Designing a minibinder against Paenibacillus RPN8/RPN11

The target is the proteasome lid subunit RPN8/RPN11 from Paenibacillus, possibly a single domain of it: MTQDDGSLTYTLSANAYTELLARCRSELPNEACGLLIGSNTNHAIIDGVLPIKNVHPNPRSAFAFEPAAWISAMYQLQVNKQHLVGYYHSHPRSIPIPSTSDSAGSPPQAGAITLIVSFFTHEPVIRAYWKPSDEWLPVELCIEHVQPDNKQAD

We start from this minibinder: NSDEELVEVEAELEKEGERIVVSVEVPKDDPDKQKFAKQVIVALVYAKAFGYSKEEIIEIGRKFRDHPLIRRIIEKVLREYYGVENPDEYIDQ

In silico complex, binder last:
Amino acid sequence: MTQDDGSLTYTLSANAYTELLARCRSELPNEACGLLIGSNTNHAIIDGVLPIKNVHPNPRSAFAFEPAAWISAMYQLQVNKQHLVGYYHSHPRSIPIPSTSDSAGSPPQAGAITLIVSFFTHEPVIRAYWKPSDEWLPVELCIEHVQPDNKQAD
Amino acid sequence: NSDEELVEVEAELEKEGERIVVSVEVPKDDPDKQKFAKQVIVALVYAKAFGYSKEEIIEIGRKFRDHPLIRRIIEKVLREYYGVENPDEYIDQ
Repeated sequence: MTQDDGSLTYTLSANAYTELLARCRSELPNEACGLLIGSNTNHAIIDGVLPIKNVHPNPRSAFAFEPAAWISAMYQLQVNKQHLVGYYHSHPRSIPIPSTSDSAGSPPQAGAITLIVSFFTHEPVIRAYWKPSDEWLPVELCIEHVQPDNKQAD
Repeated sequence: NSDEELVEVEAELEKEGERIVVSVEVPKDDPDKQKFAKQVIVALVYAKAFGYSKEEIIEIGRKFRDHPLIRRIIEKVLREYYGVENPDEYIDQ
């Protein structure tokens, strides 16, 4: 069983990718953060993003979810029959690798992944990780893109 | 009553030598509620670890005063980690 050996591939839909980047970019130079959600029966598909206010006292280099907004977002998922796939935050100036601050501030949720959106390079880079215990383990991420040029664009 | 069989859902965080653990009982046959309760616990444990005051936790309780499960978890955090003996007195204001 491929799911039991930790070799899961997650998919970030084109719409979620676009929204994720827009939300992360709009918070610069601060770290953006929030939830990755899905409505698909395949729980490895991320098709939505729920931003959560970053209330960390040093928001340019760390994040902390505002707790009331976090609880409200969880309640929204329950009401809308959506599921939590994972979490995201951005690195405005650092590489897309978890930092010591990320380890201290991130919820240790088995079965949930973390996406890090890095603006270290001109083109943002997204990397996925899983932290089942004390270590961050890389996760394979497939990112769908909107086709840029098509005879019938919609 | 088999319809009301309960399981314990908990989360913990250790930060700077302080271990914060909160648990709540939820129906065994409702995995969506179990997952939801765990997420609420995690958010409140992190709020405590990040230095939220008693008053800030009470305000969260007031926002969710009409949600029985969320309220029960917040009241437990207020009693166990903030020394509030009667959270109702603050939440219902």

Every structure and outcome here is a computational prediction, and none comes from an experiment.

1. V40E+A43G+Y52M in the binder: likely a far poorer binder than the reference, our best design so far, which here is the starting one. In the binder's first helix, V40 rests on target I71 and A43 on target W70 and I71. Glycine hardly reaches either, and E40 moves to target M74 and Y75. M52, in a loop, adds target A68 and I71 to P67, but the pose shifts. Putting charge and a flexible glycine against a hydrophobic patch probably costs more than methionine recovers.

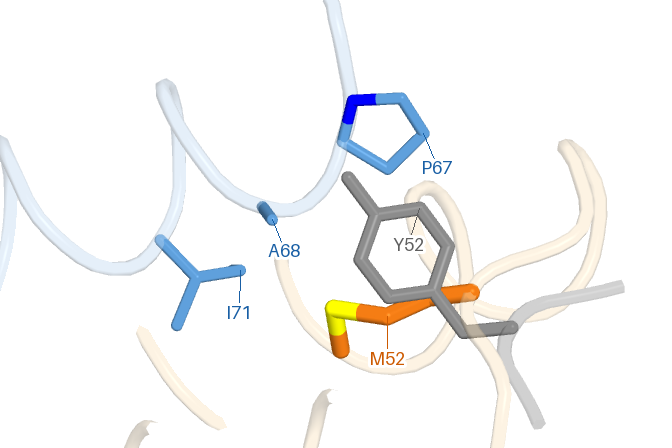
Y52M near target P67, A68 and I71, with the old binder laid onto the new pose; close-ups show old side chains in gray, new ones in orange and target residues in blue. Throughout, dashed lines are the polar contacts of just the one model drawn; a bond that most other predictions lack is treated as absent in the text.

2. With D3N+A43P, the predicted association with the target improves, and this becomes the reference. Binder position 3, in a loop, has no lasting contact either way. P43 sits on target W70 and I71 just as alanine does. Proline offers a compact nonpolar ring, though it usually strains a helix. The contacts don't explain the gain, and we cannot credit either change alone.

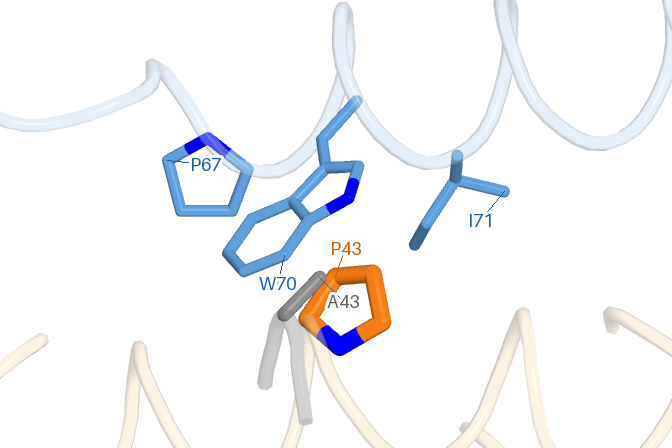
A43P beside target P67, W70 and I71.

3. For F36L+L44A+K63Q, predicted affinity is much lower than the reference's. In the binder's first helix, F36 spans target M74, Y75 and Q78, whereas leucine misses M74. A44 has no steady contact, and position 63, in the second helix, is marginal as lysine or glutamine. New hydrogen bonds, from binder D32 to target Q78 and binder Y46 to target F65, apparently cannot offset shrinking two hydrophobic side chains.

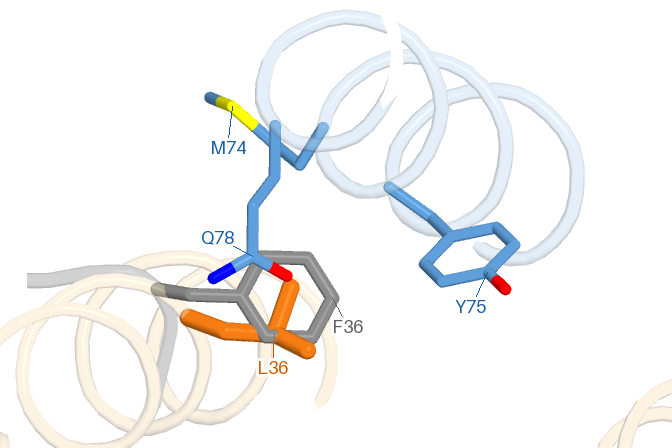
F36L beside target M74, Y75 and Q78.

4. The predicted outcome of I60H+H67I is a loss of binding. In the binder's second helix, I60 only grazes target P67, A68 and I71, while histidine settles on A68 and hydrogen-bonds to its backbone. Loop position 67 meets target Y75 as either residue. The contacts look no poorer, so they leave the loss unexplained.

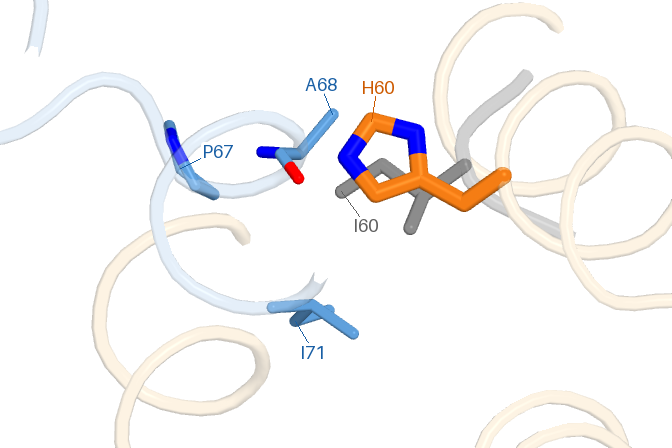
I60H beside target P67, A68 and I71.

5. Variant E12S+V45I, modelled against the target, shows no real change in affinity. Neither binder position, 12 in the first strand or 45 in the first helix, holds a contact before or after, which fits the result. Binder F64 picks up target A68 to no evident benefit, and we keep the reference.

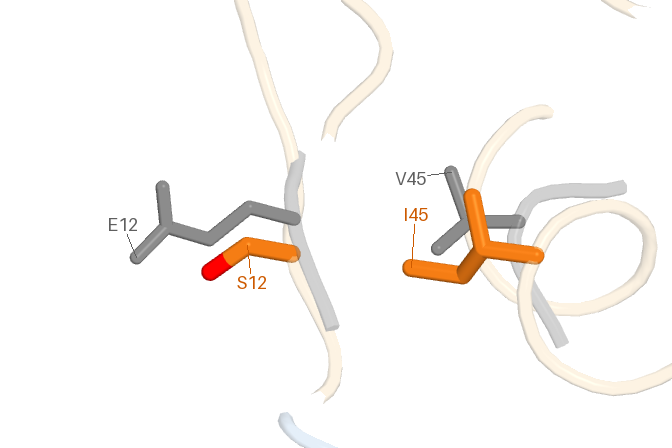
E12S and V45I, with no target residue close enough to be drawn.

6. A47F+F64L in the binder: likely a much weaker binder than the reference. In the first helix, A47 lies against target P67, and phenylalanine reaches W70 as well. In the second, F64 covers target I71 and S72, but leucine keeps only I71. The large new ring may crowd a snug site, or the lost ring may be missed; we cannot separate the two.

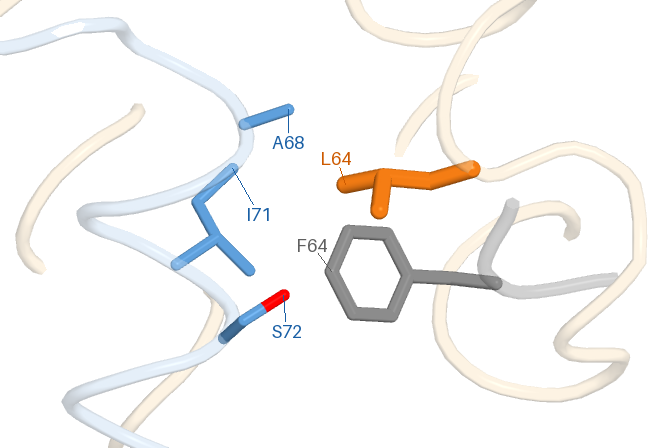
F64L beside target A68, I71 and S72.

7. With Q39E+V42Q+Y52A, association seems to deteriorate in the prediction. Binder position 39, in the first helix, stays on target M74 but now carries a charge. One turn along, V42 leans on target W70, while polar glutamine only brushes W70, Y87 and P108. A52 loses tyrosine's contact with target P67. Giving up two nonpolar contacts is a plausible cause.

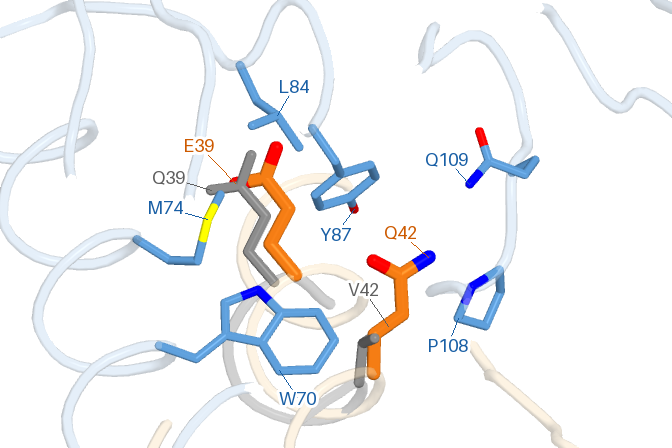
V42Q and Q39E among target W70, M74, L84, Y87, P108 and Q109.

8. Variant V42S+Y52V+F64K has far lower predicted affinity than the reference. Binder S42 leaves target W70 for P108, and V52 scarcely reaches target P67. K64 hydrogen-bonds to target S72 but abandons I71. Binder Y46 and F50 gain target G105, and binder I60 gains P67, yet thinner cover over W70 and I71 probably matters more.

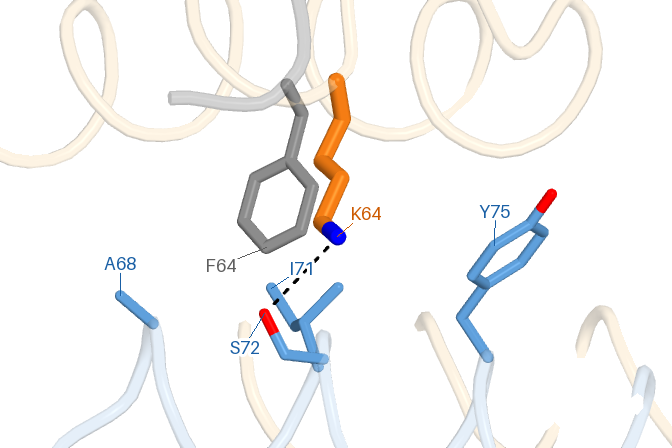
F64K beside target A68, I71, S72 and Y75.

9. The outcome of F36M+A47V+F50L is a computed loss of binding. All three lie in the binder's first helix. M36 keeps target M74, Y75 and Q78, V47 keeps target P67, and L50 loses only a faint touch on target A104. The contacts say little here, though flexible methionine may fit less well than a flat ring, and branched valine suits a helix less than alanine.

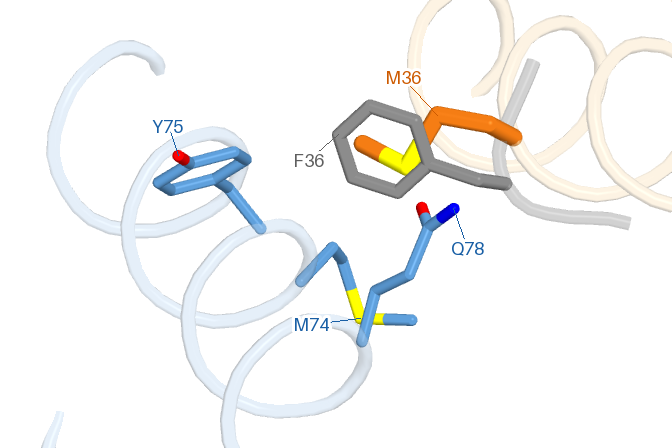
F36M beside target M74, Y75 and Q78.

10. Variant K35S+F36L+I70K, set against the target, gives a large predicted loss in affinity. Binder position 35, in the first helix, has no steady partner either way. L36 loses target M74 and only skims Y75 and Q78. In the third helix, I70 touches target I71 and Y75, but lysine keeps only I71. Binder H67 also lets go of Y75, so uncovering that aromatic ring is a likely contributor.

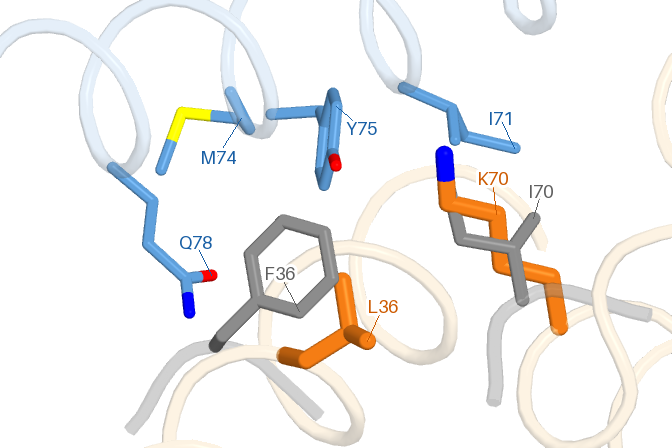
F36L and I70K near target I71, M74, Y75 and Q78.

11. V42S+F50W+I60R in the binder: expected to bind far more poorly than the reference. S42 again trades target W70 for P108. W50 reaches target H56 and A64, well beyond phenylalanine's light touch on A104, and R60 forms a salt bridge with target E66. Meanwhile binder F36 loses target M74. Additions at the rim seem unable to replace central hydrophobic packing.

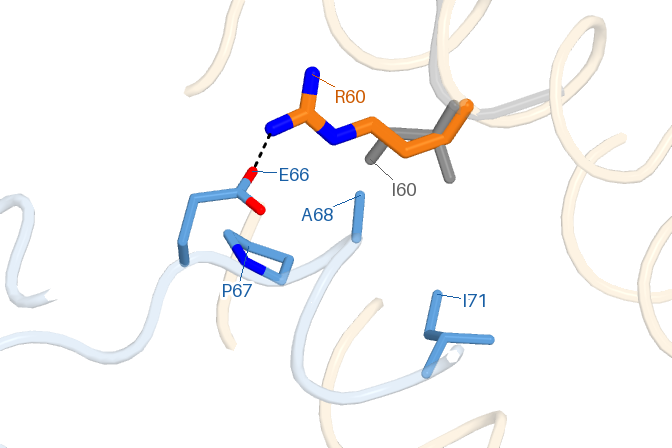
I60R beside target E66, P67, A68 and I71.

12. With Q39M+I60A+K63T, the modelled association deteriorates sharply. Binder M39 rests on target M74 as glutamine does. A60 sits on target A68 without isoleucine's slight reach to P67 and I71, and T63 loses lysine's glancing contacts with target A68 and S72. These small differences hardly explain such a drop, although threonine may also weaken the second helix.

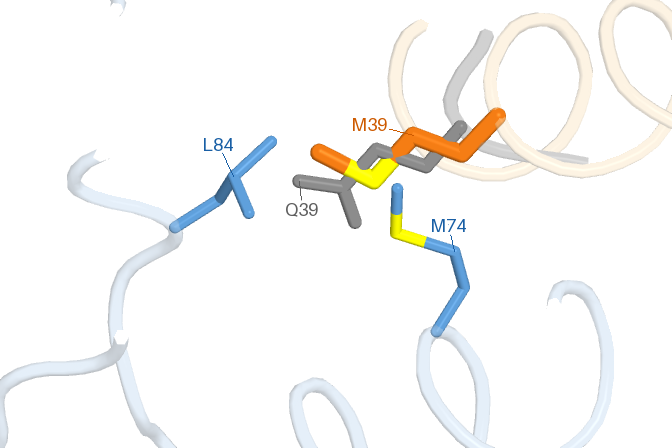
Q39M beside target M74 and L84.

13. For D32E+K35I+I60A, predicted affinity is lower than the reference's. Binder positions 32 and 35, in the first helix, make no lasting contact before or after. A60 retains only a faint touch on target A68. Both variants carrying I60A fall behind, so isoleucine's bulk may support the interface or the binder's fold, though neither tests it alone.

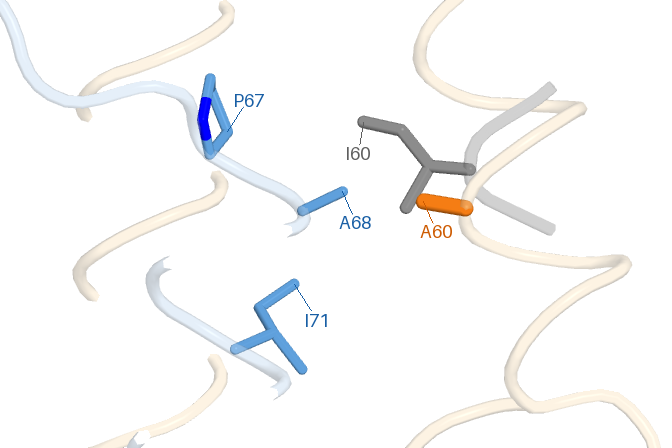
I60A beside target P67, A68 and I71.

14. The predicted outcome of E12S+V42I+F50H is a gain in binding, and we carry all three forward in a new reference. Binder I42 keeps target W70 and extends to loop residues P108 and Q109. S12 now grazes P108, and H50 lightly touches target A64 as well as A104. Binder L13 also gains P108, while binder Y46 meets target F65 and hydrogen-bonds to its backbone. Isoleucine's extra carbon, bridging the target's helix and loop, is an attractive explanation, but the changes come together.

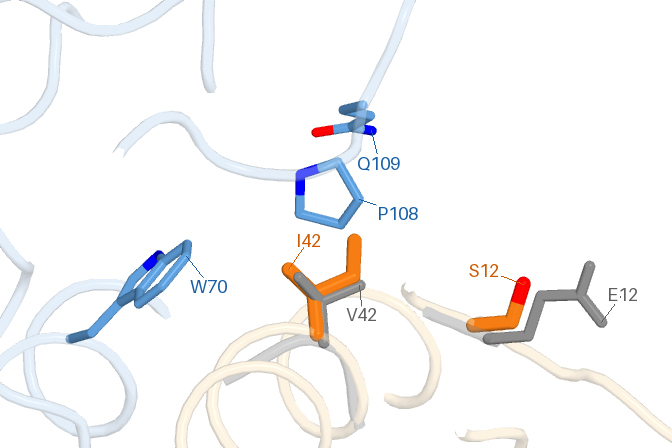
V42I and E12S near target W70, P108 and Q109.

15. Variant F36L+V40R, modelled against the target, shows a large loss in affinity. Binder L36 gives up target M74 and Y75 and hardly meets Q78. Where V40 just brushes target I71, arginine reaches M74 and hydrogen-bonds to Q78. That polar link apparently cannot replace the aromatic packing, and every variant containing F36L has fallen far behind.

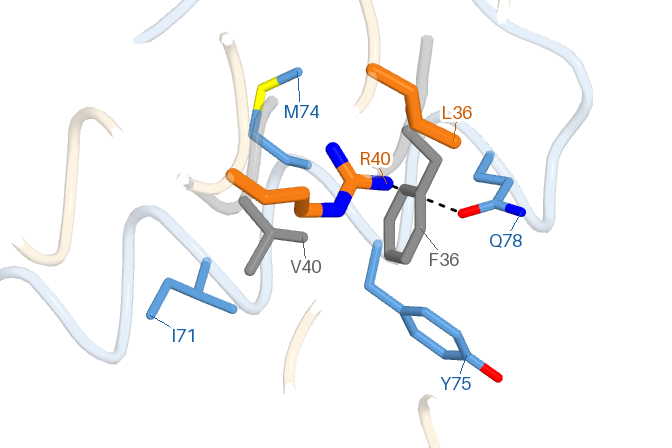
F36L and V40R near target I71, M74, Y75 and Q78.

16. P43A+K63E in the binder: likely a poorer binder than the reference. A43 keeps proline's contacts with target W70 and I71, and E63 stays as loosely placed by target A68 and S72 as lysine. The contacts offer no explanation. The result agrees with variant 2 in favoring proline, but the charge reversal, not far from target E66, could also be responsible.

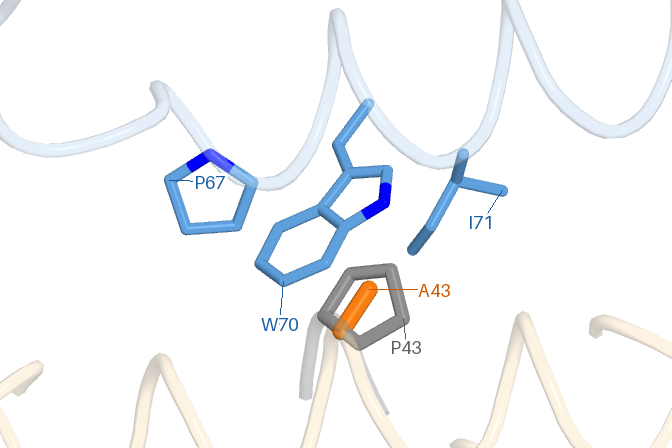
P43A beside target P67, W70 and I71.

17. With K35R+Y46F+F64V, association is predicted to deteriorate greatly. In the binder's first helix, Y46 lies against target A64, F65, W70 and G105, hydrogen-bonding to the backbones of F65 and G105. Phenylalanine lacks the hydroxyl, makes neither bond and touches only target A64 and P67. Binder V64 leaves target I71 and S72 for Y75, while position 35 merely swaps a faint contact with target H83 for one with T2. Disturbing two aromatic anchors probably explains the loss.

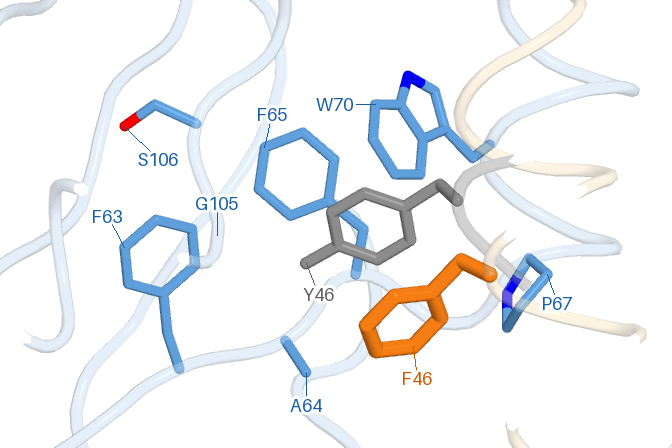
Y46F among target F63, A64, F65, P67, W70, G105 and S106.

The best design overall is variant 14, which carries D3N+E12S+V42I+A43P+F50H and is predicted, with a confidently modelled interface, to bind far better than the start: NSNEELVEVEASLEKEGERIVVSVEVPKDDPDKQKFAKQVIIPLVYAKAHGYSKEEIIEIGRKFRDHPLIRRIIEKVLREYYGVENPDEYIDQ

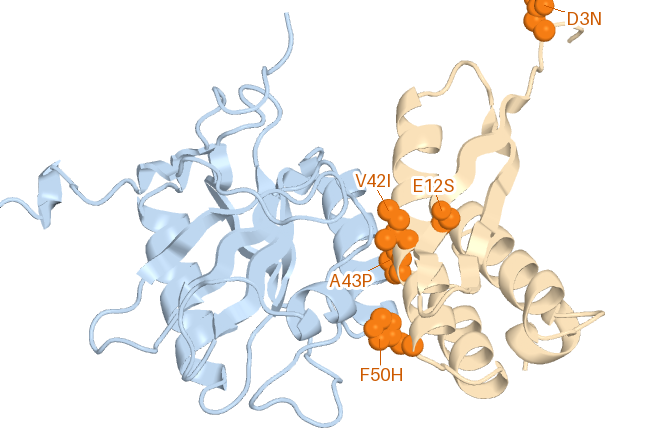
The final complex, with the target in pale blue, the binder in pale orange and side chains that differ from the start as orange spheres.

So what does this target want? The predictions favor close, mostly nonpolar packing along its helix from P67 to Q78, extended onto the neighboring loops. Because changes always come in groups, each preference is an inference.

On the binder, they favor three aromatic anchors: F36 over target M74, Y75 and Q78, F64 over target I71 and S72, and Y46 by target W70, with its hydrogen bonds to the loop backbone. Between these, they favor compact P43 on target W70 and I71, small A47 on target P67, and hydrophobic I42 linking target W70 to P108 and Q109. Binder L44 and I70 on target I71, Y52 on P67, I60 on A68, Q39 on M74, H67 on Y75 and L13 on P108 complete the surface.

The predictions argue against shrinking those aromatics, placing charge at binder position 40 or 70, putting polar residues at 42, and trimming 52 or 60. Above all, they disfavor giving up hydrophobic packing in exchange for a new hydrogen bond or salt bridge.